Mutating a Minibinder Against a BON Domain Protein

Target, a BON domain-containing protein from Betaproteobacteria: MQTACAPLIIGGAAVTAVALTEDRRSTGIFIDDEAIENRATLRAKTRFGSTIHLNVTSYNRHVLLSGEVPDEATKLAVEEEVRGSGNIAKIHNELVVGPNASLLSVSNDTRVTGVVKTRFLEANRFQANHVKVVTEAGTVYLLGIVKRSEADAAAQLASTTSGVRRVVKLFEYID

Starting binder, 75 residues: MELPERVRRELRRFGFSDAAARRVYRLARDNPDRDKGKREALVFLYIASGGDERRFDRNPNAIYRFVRRLFEELR

Folding the sequences together gives this model.
Amino acid sequence: MQTACAPLIIGGAAVTAVALTEDRRSTGIFIDDEAIENRATLRAKTRFGSTIHLNVTSYNRHVLLSGEVPDEATKLAVEEEVRGSGNIAKIHNELVVGPNASLLSVSNDTRVTGVVKTRFLEANRFQANHVKVVTEAGTVYLLGIVKRSEADAAAQLASTTSGVRRVVKLFEYID
Amino acid sequence: MELPERVRRELRRFGFSDAAARRVYRLARDNPDRDKGKREALVFLYIASGGDERRFDRNPNAIYRFVRRLFEELR
């Protein structure tokens, strides 16, 4: 009975279903975001090849560009190329001029993302899946459609995580 | 016996290998700092998913509850 009272059978099964339906993006926007990410990544890699390190993240058609480029002209050219990749509402160009990230730096960014996400779950001050977390070279970018109180909580949890050098809030606010 | 069947089965339901399950079980059994151990286990599972938010984020609260319960049971 103890195991049967676990998440799958609790009278709160409707609560789990409600949590899934509480995504603040519409279903069509989910599809648009994935298409934007894929198309933008392909177009940029085709044009710029290995001269850039690019990660494209789209949430509610707000696009984050993160990674490294060789110069400012390339930074602007990548943004222009991405802008043509779909129905994009906004671009946050956070590309930095510098050498491409090392495998160690990328591995550390993955670990930091994991710690930040775990801290969201431990704190339980907002639904963790309402906040998208991207870590690039010790900078944590936070995206989502959230209340300002949720944004503040997420930013505080991220900023106090070991290995986080900077937190950038890229939220859309519903209050 | 290195890996209880229940632990193996539950983590396989979330898509994790026996090796990952064994690692989480050992953290729960052996780590004296329960809060740090729970965090380490969850971070490991996120990394073991390949950083793919779809696998971990499909059931993040369920994974969290399972790990928390495991650490309490093996206190």

The site centered on a target helix, where V115, T118 and L121 offered packing surface among the charged R111, K117, R119 and E122. Target K132 lay on a nearby strand. The binder approached with helices 3 and 4. All structures and binding effects were computed, not measured. Each candidate was built on and compared with the incumbent, the best design so far.

1. K36->D/E72->P changed binder residues in helices 3 and 4, neither in steady contact with the target. Once both were in the sequence, predicted affinity was far lower, and the starting design stayed. No reliable binding pose emerged. Proline may have disrupted helix 4, but its effect was inseparable from that of the charge reversal.

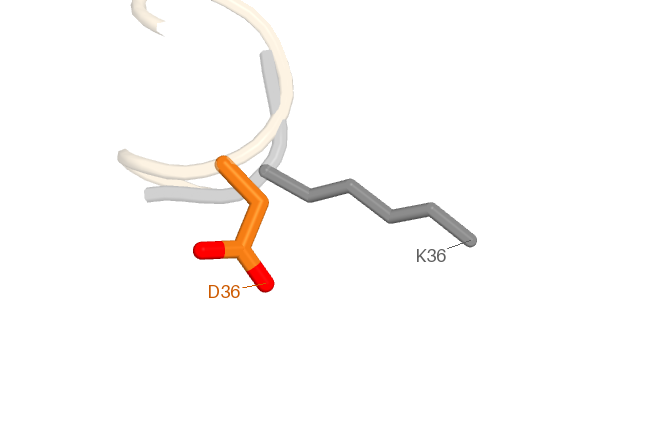
K36->D is laid onto the incumbent's pose, old side chain gray and new orange, with no target residue (otherwise blue) near enough to draw. Throughout, dashed lines are the polar contacts of just the one model drawn; only those that persist from model to model count as bonds in the text.

2. R39->A/E53->L removed two charges. R39, in helix 3, had lain against target T118 and R119 and formed a salt bridge with E122, while E53, in helix 4, had paired with target K132. For this binder, the mutations were predicted to hinder binding severely, and were dropped. The candidate could not be placed with confidence; lost packing and lost charge pairing were both plausible causes.

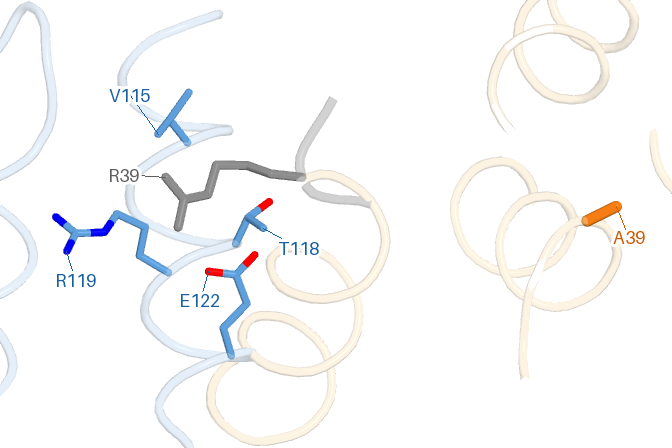
R39->A is laid onto the incumbent's pose beside target V115, T118, R119 and E122.

3. L42->M/I47->E altered helix 3, where L42 had met target T118 and I47 target R111. The variant's predicted engagement with the target intensified, and it became the incumbent. M42 kept the T118 contact, while E47 only grazed target T110 and R111. Flexible methionine may have fitted better, or glutamate may have suited the nearby arginine, but the contacts established neither.

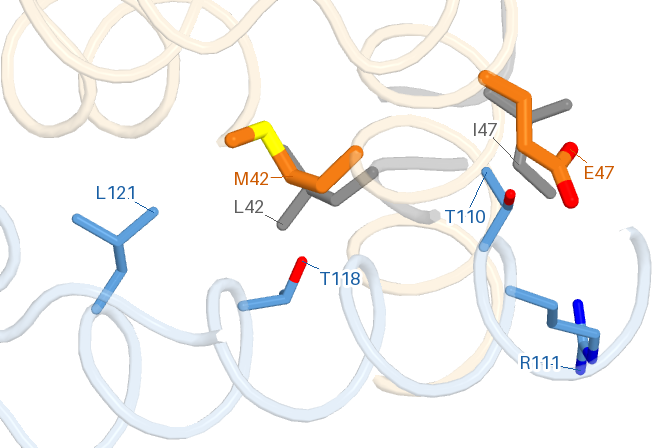
L42->M/I47->E is shown with target T110, R111, T118 and L121.

4. V43->M lengthened a helix 3 side chain that had rested on target R111 and V115. With methionine in place, computed affinity was far lower, so valine stayed. No dependable pose was found, suggesting that the space against the target helix could not accommodate the longer residue.

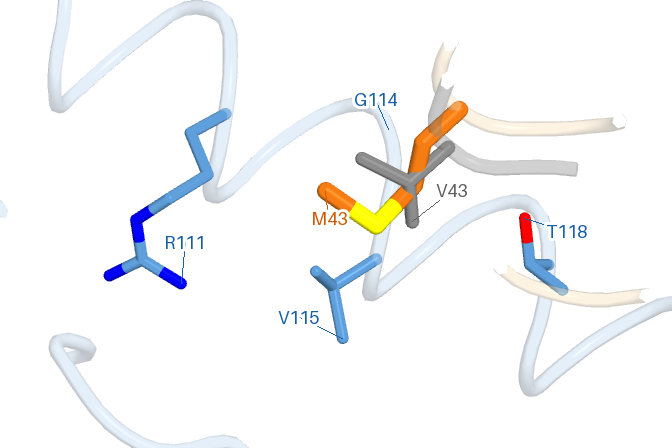
V43->M is shown with target R111, G114, V115 and T118.

5. Y64->A removed a helix 4 ring that had covered target L121 and E122. The mutation greatly hindered modelled binding and was discarded. A64 made no lasting contact, and the binder shifted, bringing its E47 against target R111. Alanine was probably too short to cover the hydrophobic leucine.

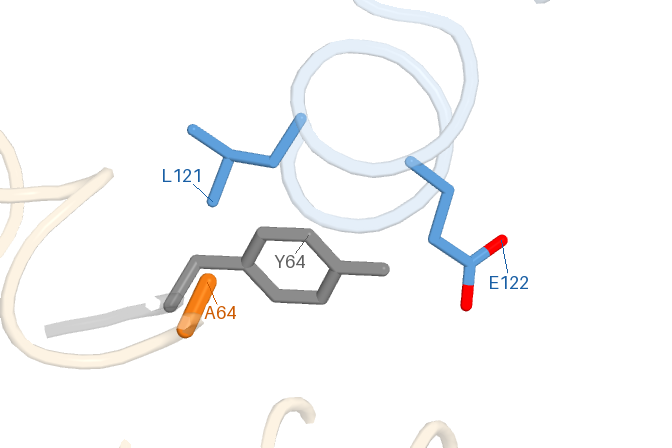
Y64->A is shown with target L121 and E122.

6. E53->L, now alone, replaced a glutamate that lightly touched target K117, K132 and V133. Predicted engagement faded sharply, and the incumbent stood. The pose moved, leaving L53 brushing target T113, K117 and V133. A negative charge near two lysines probably mattered more than its sparse contacts implied, since electrostatic attraction does not require close packing.

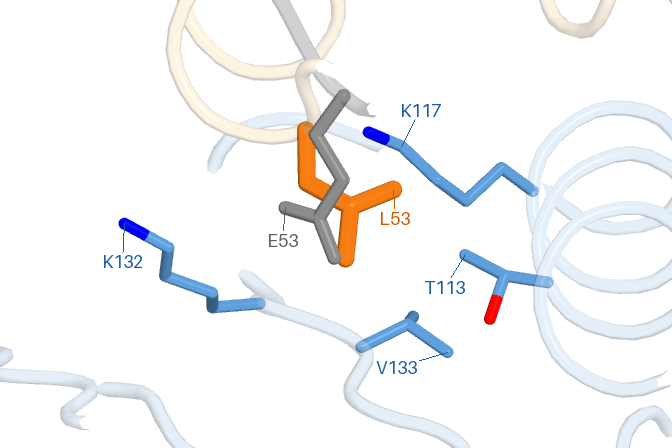
E53->L is shown with target T113, K117, K132 and V133.

7. F14->Y/N61->Q changed a helix 1 residue without steady target contact and a helix 4 residue that just reached target L121. Once both were present, predicted affinity was higher, and both were carried forward. Y14 remained off the interface, while Q61 settled against L121. Glutamine's extra methylene could explain the closer contact, but neither mutation could be credited separately with the gain.

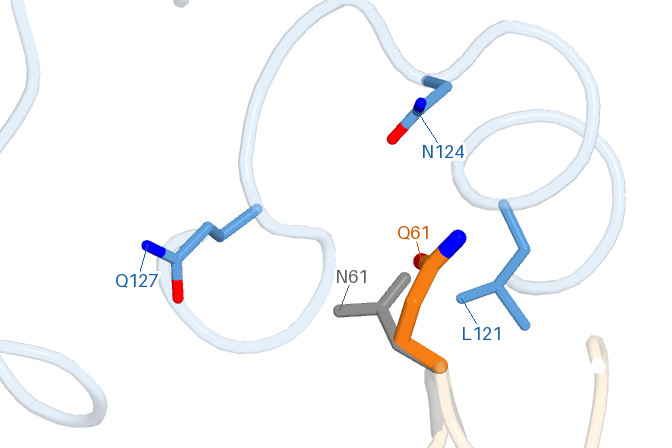
N61->Q is shown with target L121, N124 and Q127.

8. R39->Q/E53->L replaced the arginine spanning target T118, R119 and E122, and the glutamate then resting on target K132. For this binder, the pair was predicted to hinder binding greatly, and was rejected. In a shifted pose, Q39 only skimmed target V115, T118, R119 and E122, and L53 had no steady partner, although binder V43 gained target G114. Because E53->L had been so costly alone, the glutamine's share was uncertain.

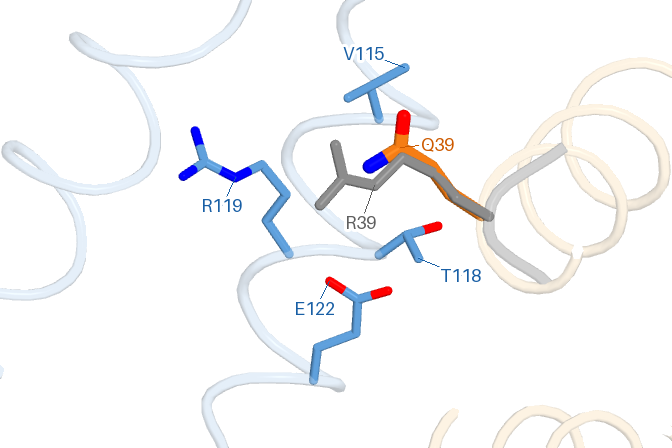
R39->Q is shown with target V115, T118, R119 and E122.

9. P60->I replaced a helix 4 proline that had contacted only target L121. The variant's modelled engagement intensified, making it the incumbent. I60 reached target K117, L121, A128 and N129, probably filling space that proline had left open. Binder V43 also gained target G114, and binder D57 formed a salt bridge with target K132, though binder R54 approached the like-charged target R25.

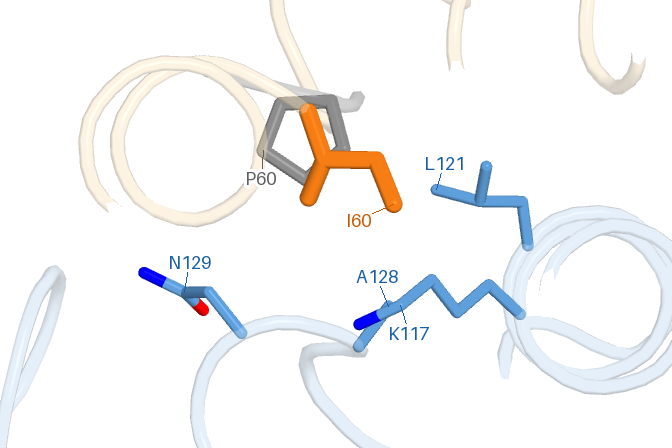
P60->I is shown with target K117, L121, A128 and N129.

10. Y64->K exchanged the ring on target L121 for a flexible, charged chain. With lysine in the sequence, expected affinity was far lower, and tyrosine was retained. K64 still lay against L121, but presumably covered it less well than a broad ring. Among other rearrangements, binder R54 paired with target E34, while binder V43 and D57 lost their contacts with target G114 and K132, respectively.

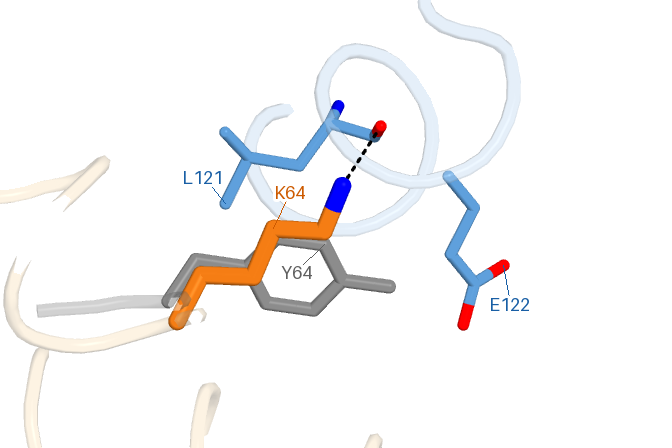
Y64->K is shown with target L121 and E122.

11. E53->L/F56->Y changed two helix 4 residues near target K117, which E53 now held in a salt bridge and F56 touched lightly. The pair hindered predicted binding and was not kept. Neither new residue held a steady contact, and the bridge from binder D57 to target K132 was among the losses. The result again fitted a need for acid at position 53, leaving the tyrosine's effect unresolved.

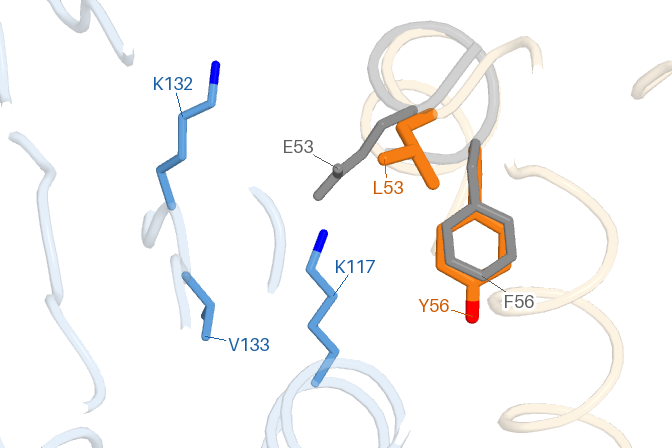
E53->L/F56->Y is shown with target K117, K132 and V133.

12. M42->L/I60->P restored two starting residues. M42 had met target T118, and I60 target K117, L121, A128 and N129. Computed engagement faded steeply, so the incumbent remained. L42 still met T118, but P60 kept only L121, the pose moved, and binder E53 lost its bridge to K117. The smaller patch at position 60 was a likely cause, consistent with candidate 9, though leucine may have contributed.

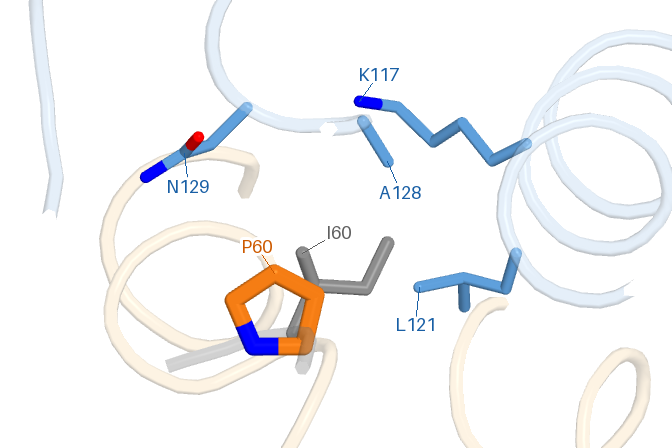
I60->P is shown with target K117, L121, A128 and N129.

13. Q61->N shortened a side chain that by now only brushed target L121, F126, Q127 and A128. Once asparagine was back, predicted affinity was essentially unchanged, and Q61 stayed. N61 made similarly faint contacts with target E22, L121, Q127 and N129, suggesting that this position contributed little in the incumbent.

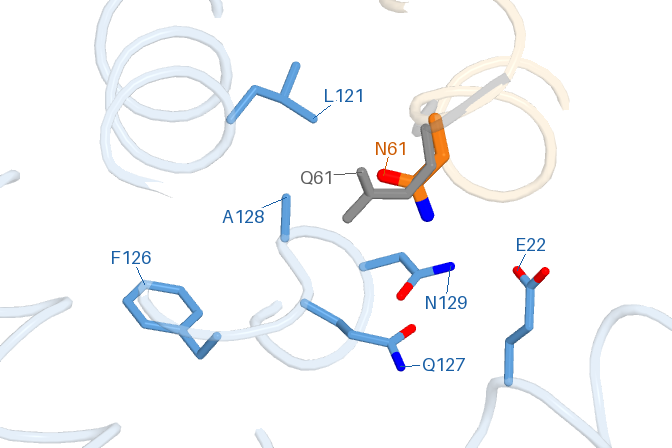
Q61->N is shown with target E22, L121, F126, Q127, A128 and N129.

14. E47->I/Q61->N combined the same shortening with removal of a glutamate that now formed a salt bridge with target R111. For this binder, the pair was predicted to be roughly binding-neutral, and was not adopted. I47 grazed target T110, binder V43 lost R111, and N61 hydrogen-bonded to target Q127. The bridge appeared dispensable, perhaps because water competed for its charges or the new hydrogen bond compensated.

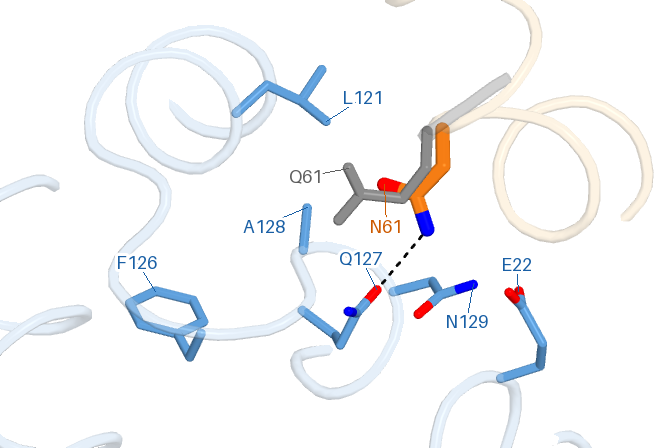
Q61->N, from the double mutant, is shown with target E22, L121, F126, Q127, A128 and N129.

15. R39->Y/Q61->E replaced the arginine on target T118, R119 and E122, and the glutamine loosely touching target L121 and F126 through A128. Predicted engagement remained about steady, and the incumbent was kept. Y39 lay across target V115, T118, R119 and E122, hydrogen-bonding to the last. E61 contacted L121 and hydrogen-bonded to the A128 backbone, while binder E53 gained a bridge to target K132. Tyrosine's packing, with relief of the repulsion from R119, may have offset the lost E122 salt bridge.

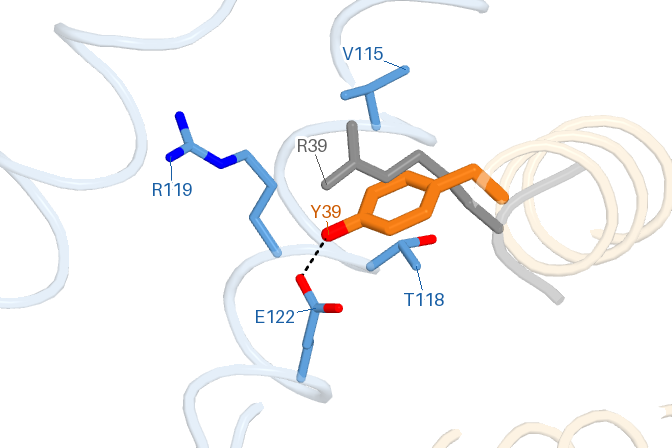
R39->Y is shown with target V115, T118, R119 and E122.

The best design was candidate 9, carrying F14->Y/L42->M/I47->E/P60->I/N61->Q. It had a confidently modelled interface and was predicted to bind far better than the starting design.

Final binder: MELPERVRRELRRYGFSDAAARRVYRLARDNPDRDKGKREAMVFLYEASGGDERRFDRNIQAIYRFVRRLFEELR

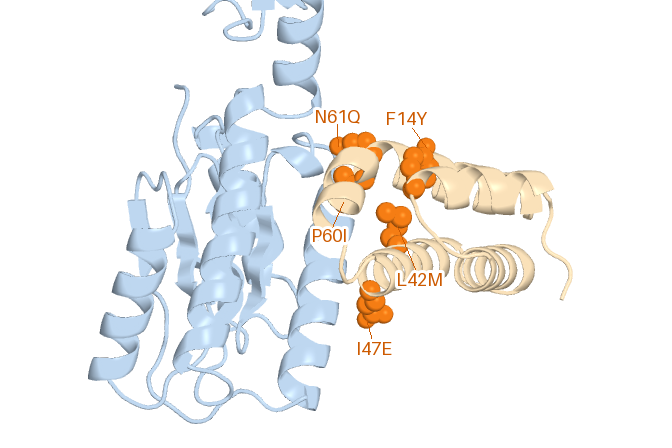
The final complex is shown with the target pale blue, the binder pale orange and side chains differing from the start as orange spheres.

On binder helix 4, the predictions favored hydrophobic bulk around target L121, supplied by isoleucine at 60 and tyrosine at 64. They also favored acidic side chains facing target K117 and K132, supplied by E53 and by D57, which was never varied. On helix 3, they favored compact V43 against target G114 and V115, and a large residue at 39 able both to pack and to make a polar contact with target E122, although that position was never changed alone. Binder M42 and the untested Y46 completed the packing along the target helix, while positions 47 and 61 tolerated alternatives. The choices to avoid were methionine at 43, leucine at 53, proline at 60, alanine or lysine at 64 and, less certainly, a shortened side chain at 39 or a new proline within helix 4.